Student: A tryptophan stands out on one strand of our target, a RusA-like resolvase. What does an antibody Fv need to bind the surface around it?

The target sequence: MNPAPSESIQLELPKLADWLNLNVNLHWAPRNKRAQAWRHGTHIIARQHRLTKGFERVQIDAYVWKSSRRQYDPHNLMPTLKPVIDGLVDYGLLADDSSEYLAGPFIHHGGYGPEKLVLVIQPVRA

The starting Fv: VH: QVQLVQSGAEVKKPGASVKVSCKGSGYNFFTSRLHWVRQAPGQRLEWIGEIIVPLRDPKYNQKFKGRVTLTVDISASTAYMELSSLRSEDTAVYYCAREDEEKGTLIWGQGTLVTVSS VL: DVVMTQSPLSLPVTPGEPASISCRSSQSLLSDNGKNYLNWYLQKPGQSPQLLIYGASNRESGVPDRFSGSGSGTDFTLKISRVEAEDVGVYYCMQSIELPYTFGQGTKVEIK

The two are predicted to dock like this:
Amino acid sequence: MNPAPSESIQLELPKLADWLNLNVNLHWAPRNKRAQAWRHGTHIIARQHRLTKGFERVQIDAYVWKSSRRQYDPHNLMPTLKPVIDGLVDYGLLADDSSEYLAGPFIHHGGYGPEKLVLVIQPVRA
Amino acid sequence: QVQLVQSGAEVKKPGASVKVSCKGSGYNFFTSRLHWVRQAPGQRLEWIGEIIVPLRDPKYNQKFKGRVTLTVDISASTAYMELSSLRSEDTAVYYCAREDEEKGTLIWGQGTLVTVSS
Amino acid sequence: DVVMTQSPLSLPVTPGEPASISCRSSQSLLSDNGKNYLNWYLQKPGQSPQLLIYGASNRESGVPDRFSGSGSGTDFTLKISRVEAEDVGVYYCMQSIELPYTFGQGTKVEIK
Repeated sequence: MNPAPSESIQLELPKLADWLNLNVNLHWAPRNKRAQAWRHGTHIIARQHRLTKGFERVQIDAYVWKSSRRQYDPHNLMPTLKPVIDGLVDYGLLADDSSEYLAGPFIHHGGYGPEKLVLVIQPVRA
Repeated sequence: QVQLVQSGAEVKKPGASVKVSCKGSGYNFFTSRLHWVRQAPGQRLEWIGEIIVPLRDPKYNQKFKGRVTLTVDISASTAYMELSSLRSEDTAVYYCAREDEEKGTLIWGQGTLVTVSS
Repeated sequence: DVVMTQSPLSLPVTPGEPASISCRSSQSLLSDNGKNYLNWYLQKPGQSPQLLIYGASNRESGVPDRFSGSGSGTDFTLKISRVEAEDVGVYYCMQSIELPYTFGQGTKVEIK
């Protein structure tokens, strides 16, 4: 089922930490620090916006703002989405990130300009 | 099958505005990235702008300097391009297109001829 | 803006003969992910453009295997191994690595 537009939620996340990137080999400590910043920041921002809790199942599309395609592929930034989704789970938006509760996440090029991540969260039925 | 069906041909006078519609079907309109491109007679294809439907966040080619406005009506699965302060050099076929974001490719509507003449 | 330059601009051909179209970009179209954001379209008379090749060398589904693309970075080529009457129209290269998306001038292929 395609989600109804009036039921979708948008959540804009500023660049909470450097991006987690498939092509960048970081030591576990700096990587964990970035992941925790994305996770905790997402939780706080979800709370500030008073997002709906307890969805049965959602689809999440993430839109990345960067300068161009030249120096990244959106797919390479997929590791950033794991802690972001964990932050939404911490908030209580969905029960966990298994396929029972989550379709996706799907990642897209958002546009050009100051770096940010915009989540489009849509309720879906199984 | 993805389909983009555009509104019919328009004849306008210089200084007027035109609004071209683009109705999508066969795909999830809400999650789409849409582009507008024009082709003047004998000229190369020219990118006008894009809009990311769920964000309603348009980007424009600077060449048009605020003369173009891209909007969407999600409930109608329809995108719109409005071009104002029309000039004779704006005579062209105007296309809407849906991006396949993984490939960076476009799937095109049938085109809308806009003729600007006195 | 990335400038796209095609040659030749007009290409009369005899059916059954090969054809080759060149496209050059003013900046590299090769992303850090290893993909080239260079596409080829055919606009048949009276029709909208239709995708032939994406990523410089990948044939779109349903496109005959007589069409092939090659090249990387700034220099790209579209080849038709044996031109057929249905191949007439205007061929365009397009870059989608950055906004604004830009197109070559077009190459008009026609039967002589």

Tutor: Every structure and outcome here is computed, and none is measured. HC and LC mark the antibody's heavy and light chains, each numbered sequentially.

Student: How would HC F30->E/LC Q27->L, in the first CDR of each chain, change the interaction?

Tutor: The starting design has no reliable placement on the target, so the old contacts are unknown. These mutations are predicted to weaken binding. The variant cannot be placed either, which leaves the loss unexplained.

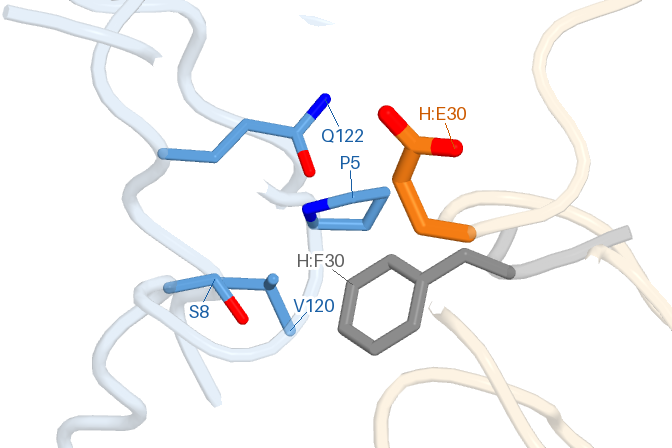
HC F30->E, with the old side chain in gray, the new one in orange, and target P5, S8, V120 and Q122 in blue. These views use one predicted model apiece and draw its polar contacts as dashes; some don't hold up in repeat predictions, and the text doesn't count them.

Student: Is HC F30->Y/HC G104->N, in CDR-H1 and CDR-H3, a stronger or weaker binder than the start?

Tutor: Stronger, by prediction, and it becomes the running best. HC Y30 lies against target A4, S8, V120 and Q122 and hydrogen-bonds to S8, while HC N104 only grazes target R69. Tyrosine plausibly suits this mixed patch by offering both a ring and a hydroxyl, but the two mutations share the credit.

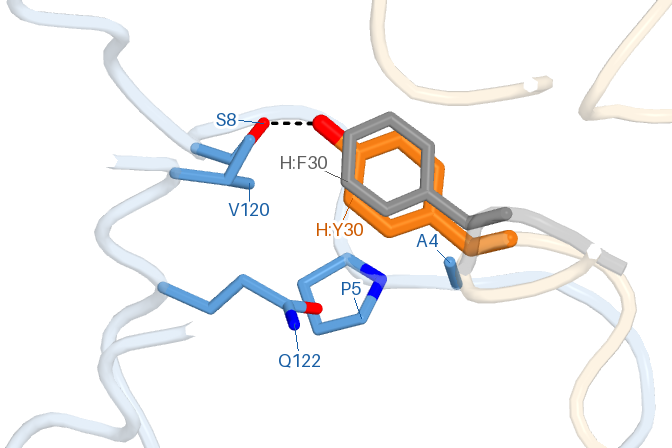
HC F30->Y beside target A4, P5, S8, V120 and Q122.

Student: LC S31, in CDR-L1, brushes target R69 and R70. Good or bad for binding: LC S31->Y?

Tutor: Bad, with a large predicted loss and no dependable binding position. A bulky ring may not fit so close to that target loop.

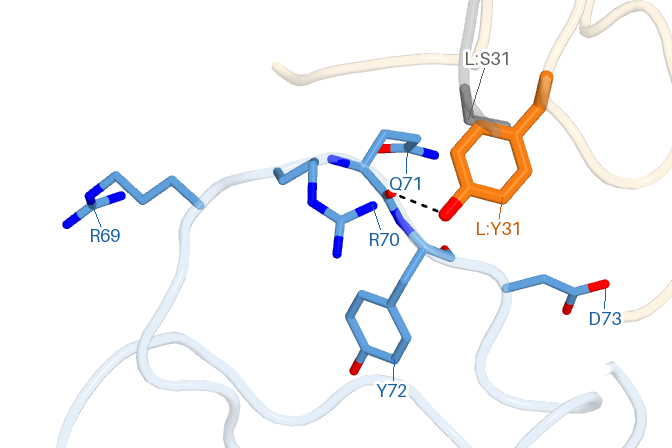
LC S31->Y beside target R69, R70, Q71, Y72 and D73.

Student: In CDR-H2, HC I52 rests on target Y63 and G110. HC P54 meets target Y63 and V120, and its backbone hydrogen-bonds to Q10. What would HC I52->M/HC P54->I do?

Tutor: It would greatly weaken predicted binding, leaving the placement uncertain. Longer or bulkier side chains may crowd the target's strands, though either mutation could be responsible.

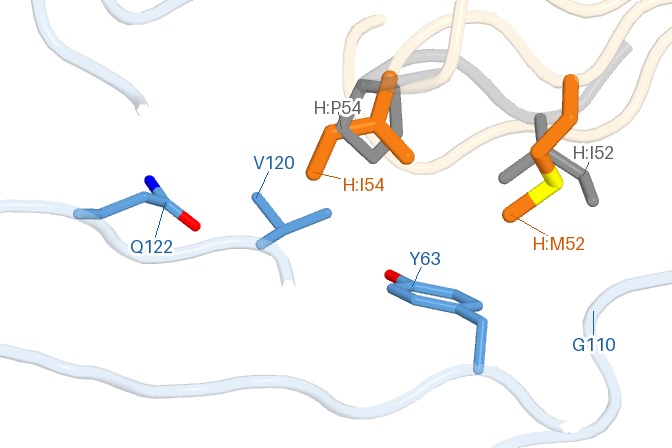
HC I52->M/HC P54->I beside target Y63, G110, V120 and Q122.

Student: LC L99, in CDR-L3, sits against target Y112. Is LC L99->I stronger or weaker than the running best?

Tutor: Stronger in the prediction, so it is kept. LC I99 still meets Y112, and its backbone now hydrogen-bonds to target R69. LC E98 gains a salt bridge to that arginine, and LC L30 a backbone hydrogen bond to target R70. Branching nearer the backbone may settle the light chain against this basic loop.

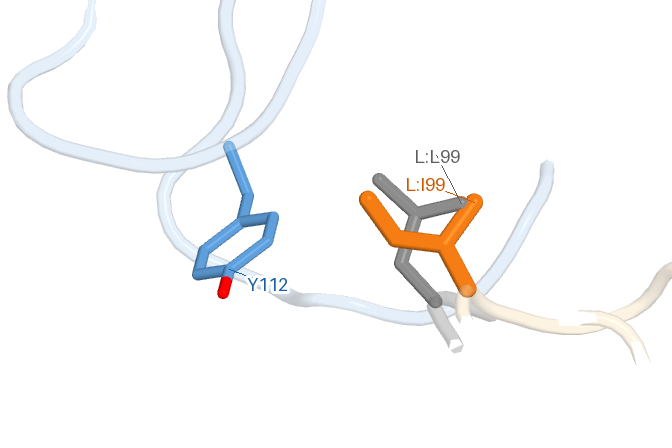
LC L99->I beside target Y112.

Student: HC T31, in CDR-H1, skims target Q59, D61, Y63 and Q122, and LC S31 now hydrogen-bonds to the backbone of target Q71. Is HC T31->K/LC S31->Y good or bad?

Tutor: Bad: computed binding falls sharply, and no clear arrangement emerges. The tyrosine was already harmful alone, so it may be enough to explain this. The lysine's effect is unknown.

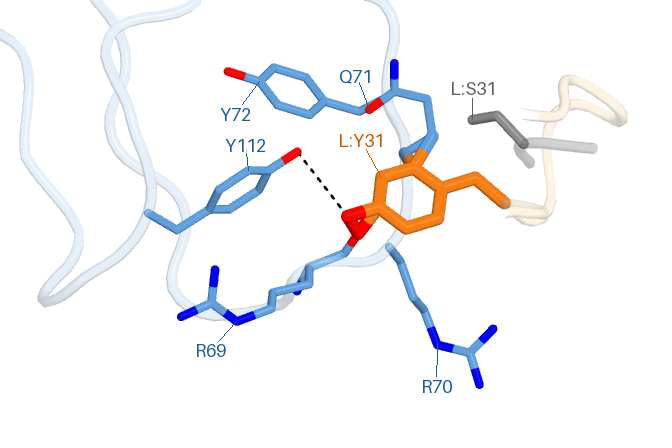
LC S31->Y beside target R69, R70, Q71, Y72 and Y112.

Student: How would HC P54->A/LC S31->G change things? It replaces the proline on target Y63 and V120 and the serine bonded to target Q71.

Tutor: It is expected to weaken binding severely, and the new contacts cannot be assigned. Glycine lacks serine's hydroxyl, and both mutations could loosen their loops, but this trial cannot separate them.

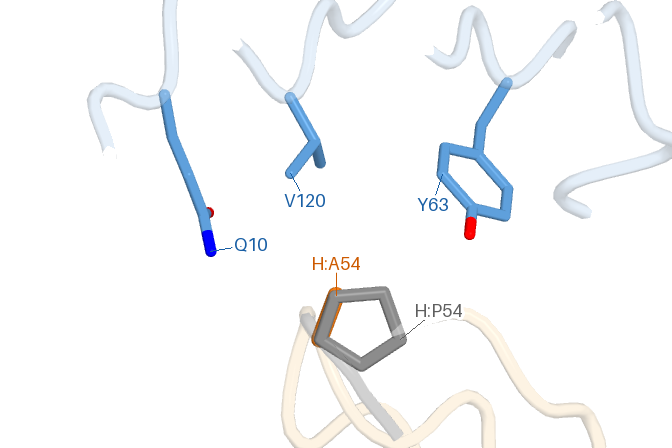
HC P54->A beside target Q10, Y63 and V120.

Student: LC Y37, in CDR-L1, leans on target Q71, while HC T31 makes only glancing contacts. Is HC T31->D/LC Y37->S stronger or weaker?

Tutor: Much weaker, as modelled, with no trustworthy placement. Serine probably cannot cover Q71 as the ring does, and aspartate might be repelled by target D61.

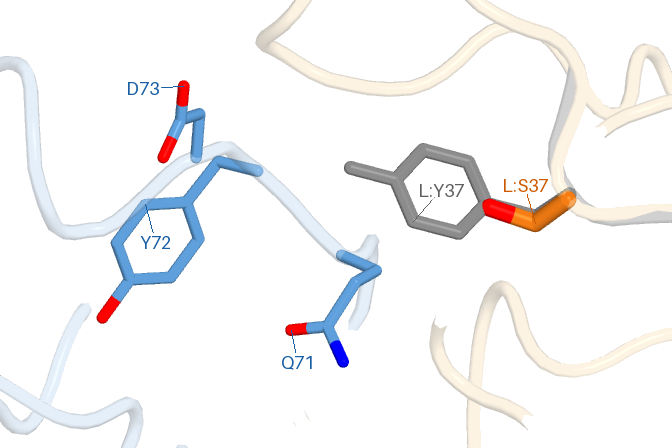
LC Y37->S, overlaid on the running best's pose, with target Q71, Y72 and D73.

Student: HC Y30 contacts target P5, V120 and Q122 and bonds to S8. HC L55, in CDR-H2, lies on target Y63 and our tryptophan, W65. Good or bad: HC Y30->I/HC L55->E?

Tutor: Very bad for predicted binding, and the Fv has no settled position. Isoleucine gives up the hydroxyl, and glutamate brings a charge to two aromatic rings. Either could be costly.

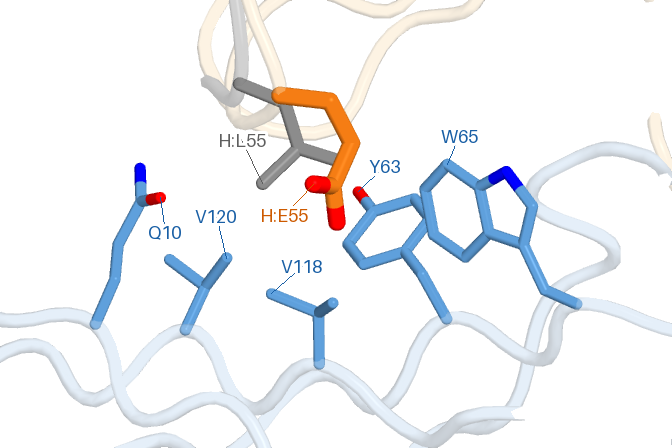
HC L55->E, overlaid on the running best's pose, with target Q10, Y63, W65, V118 and V120.

Student: LC I97, in CDR-L3, presses on target R70 and pairs backbone to backbone with Q71. How would LC I97->L change the interaction?

Tutor: The prediction says it would weaken it. LC L97 touches target R69 and R70 and makes a backbone hydrogen bond to Y112. LC D32 gains a backbone bond to target R70, but LC L30 and LC S31 lose their bonds to that loop, and LC Y37 shifts from target Q71 to R69. HC R33 also ends up near R69, positive against positive. Moving one branch seems to disturb the whole network.

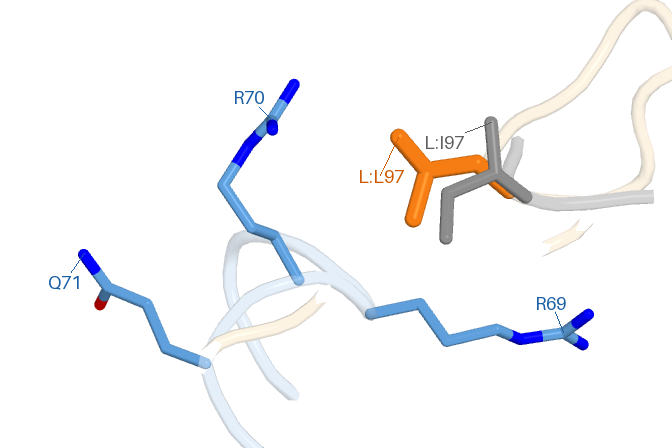
LC I97->L beside target R69, R70 and Q71.

Student: HC R33, in CDR-H1, lies along target H109 and bonds to its backbone, and LC Y37 rests on target Q71. Is HC R33->Y/LC Y37->W stronger or weaker?

Tutor: Far weaker, by computation, without a credible complex. The new rings may be too bulky for these spots, although neither is tested alone.

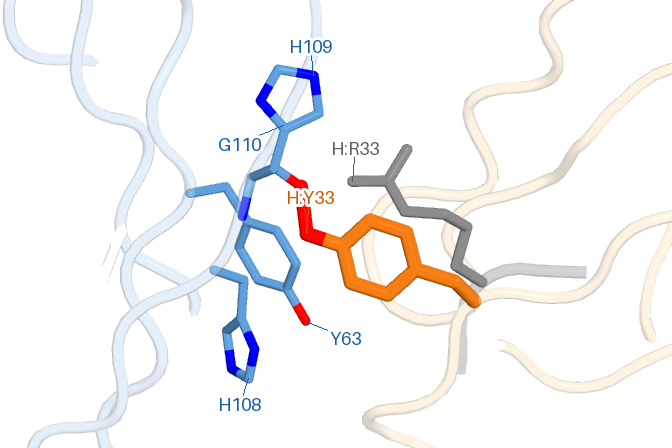
HC R33->Y beside target Y63, H108, H109 and G110.

Student: HC N28, in CDR-H1, just reaches target N2 and Q59, and HC L55 covers target Y63 and W65. Good or bad: HC N28->Y/HC L55->V?

Tutor: Bad. Predicted binding drops steeply and the placement becomes unreliable. Valine may be too short to span both rings, or the added tyrosine may be at fault.

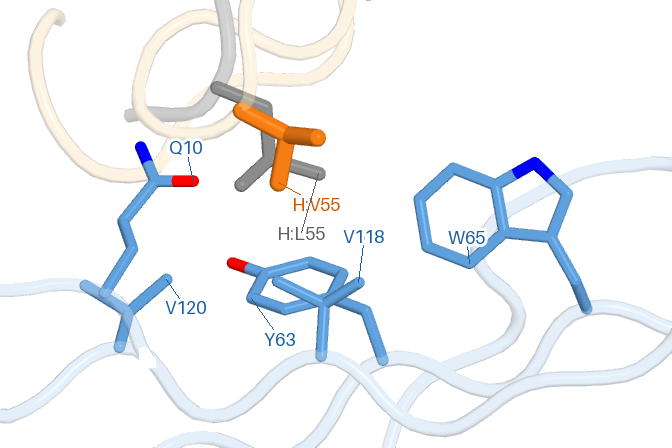
HC L55->V beside target Q10, Y63, W65, V118 and V120.

Student: What would HC R33->K/HC P54->A do? It replaces the arginine bonded to target H109 and the proline on target Y63 and V120.

Tutor: It would strengthen predicted binding, and both mutations are carried forward. HC K33 only brushes H109. HC A54 keeps V120 and the backbone bond to target Q10 but leaves Y63. These reduced contacts do not explain the gain, and neither mutation can be credited alone. Since alanine is tolerated here, LC S31->G looks the likelier cause of the earlier loss with HC P54->A.

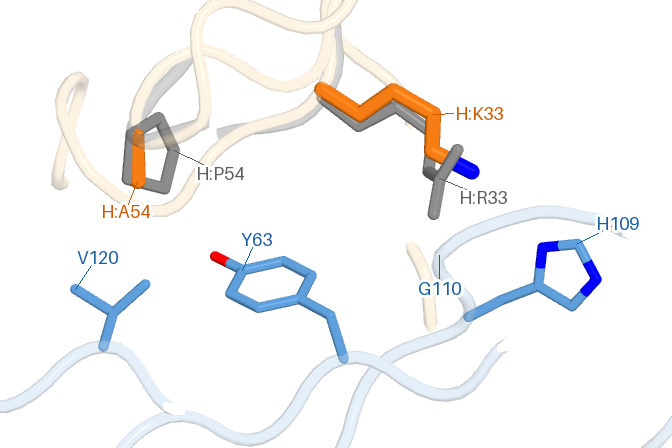
HC R33->K/HC P54->A beside target Y63, H109, G110 and V120.

Student: HC D57, in CDR-H2, lightly touches target W65 and G110. Is HC D57->S stronger or weaker than the running best?

Tutor: Weaker, as predicted. The serine makes no lasting contact, HC Y30 leaves target P5, and HC K59 loses its bond to the backbone of target G110. The aspartate may help position its loop and that lysine.

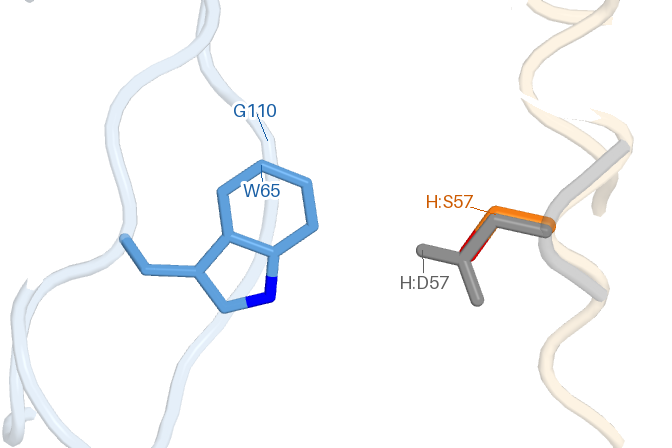
HC D57->S beside target W65 and G110.

Student: Which design comes out best overall?

Tutor: The one carrying HC F30->Y/HC R33->K/HC P54->A/HC G104->N/LC L99->I. It is predicted to bind far better than the start, with a confidently modelled interface.

Its sequence: VH: QVQLVQSGAEVKKPGASVKVSCKGSGYNFYTSKLHWVRQAPGQRLEWIGEIIVALRDPKYNQKFKGRVTLTVDISASTAYMELSSLRSEDTAVYYCAREDEEKNTLIWGQGTLVTVSS VL: DVVMTQSPLSLPVTPGEPASISCRSSQSLLSDNGKNYLNWYLQKPGQSPQLLIYGASNRESGVPDRFSGSGSGTDFTLKISRVEAEDVGVYYCMQSIEIPYTFGQGTKVEIK

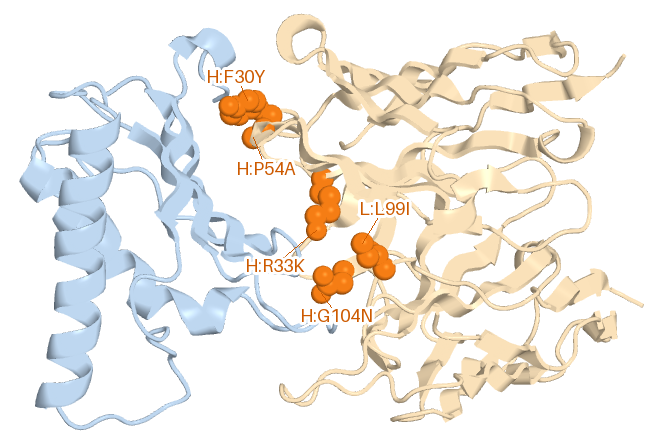
The whole final complex, with the target in pale blue, the Fv in pale orange, and side chains that differ from the start as orange spheres.

Student: So what does this target want from a binder?

Tutor: Along the target's strands, the predictions favor aliphatic side chains of particular sizes: HC I52 on Y63, HC L55 on Y63 and W65, and a compact HC A54 on V120. HC Y30 adds a ring and a hydrogen bond to target S8. Polar HC N28, HC K59 and HC E101 bond to target N2, G110 and H108 respectively, with acidic HC D57 apparently in support.

At the target's R69 to Q71 loop, they favor backbone hydrogen bonds, a small hydroxyl at LC S31, LC Y37 and HC N104 against Q71, and acidic LC E98 opposite R69. Isoleucine is preferred over leucine at both LC 97 and LC 99.

They argue against tyrosine at LC 31 and serine at HC 57. Less certainly, because these mutations come in pairs, they also disfavor extra bulk at HC 54, acids at HC 30 or HC 55, and replacing HC I52 or LC Y37.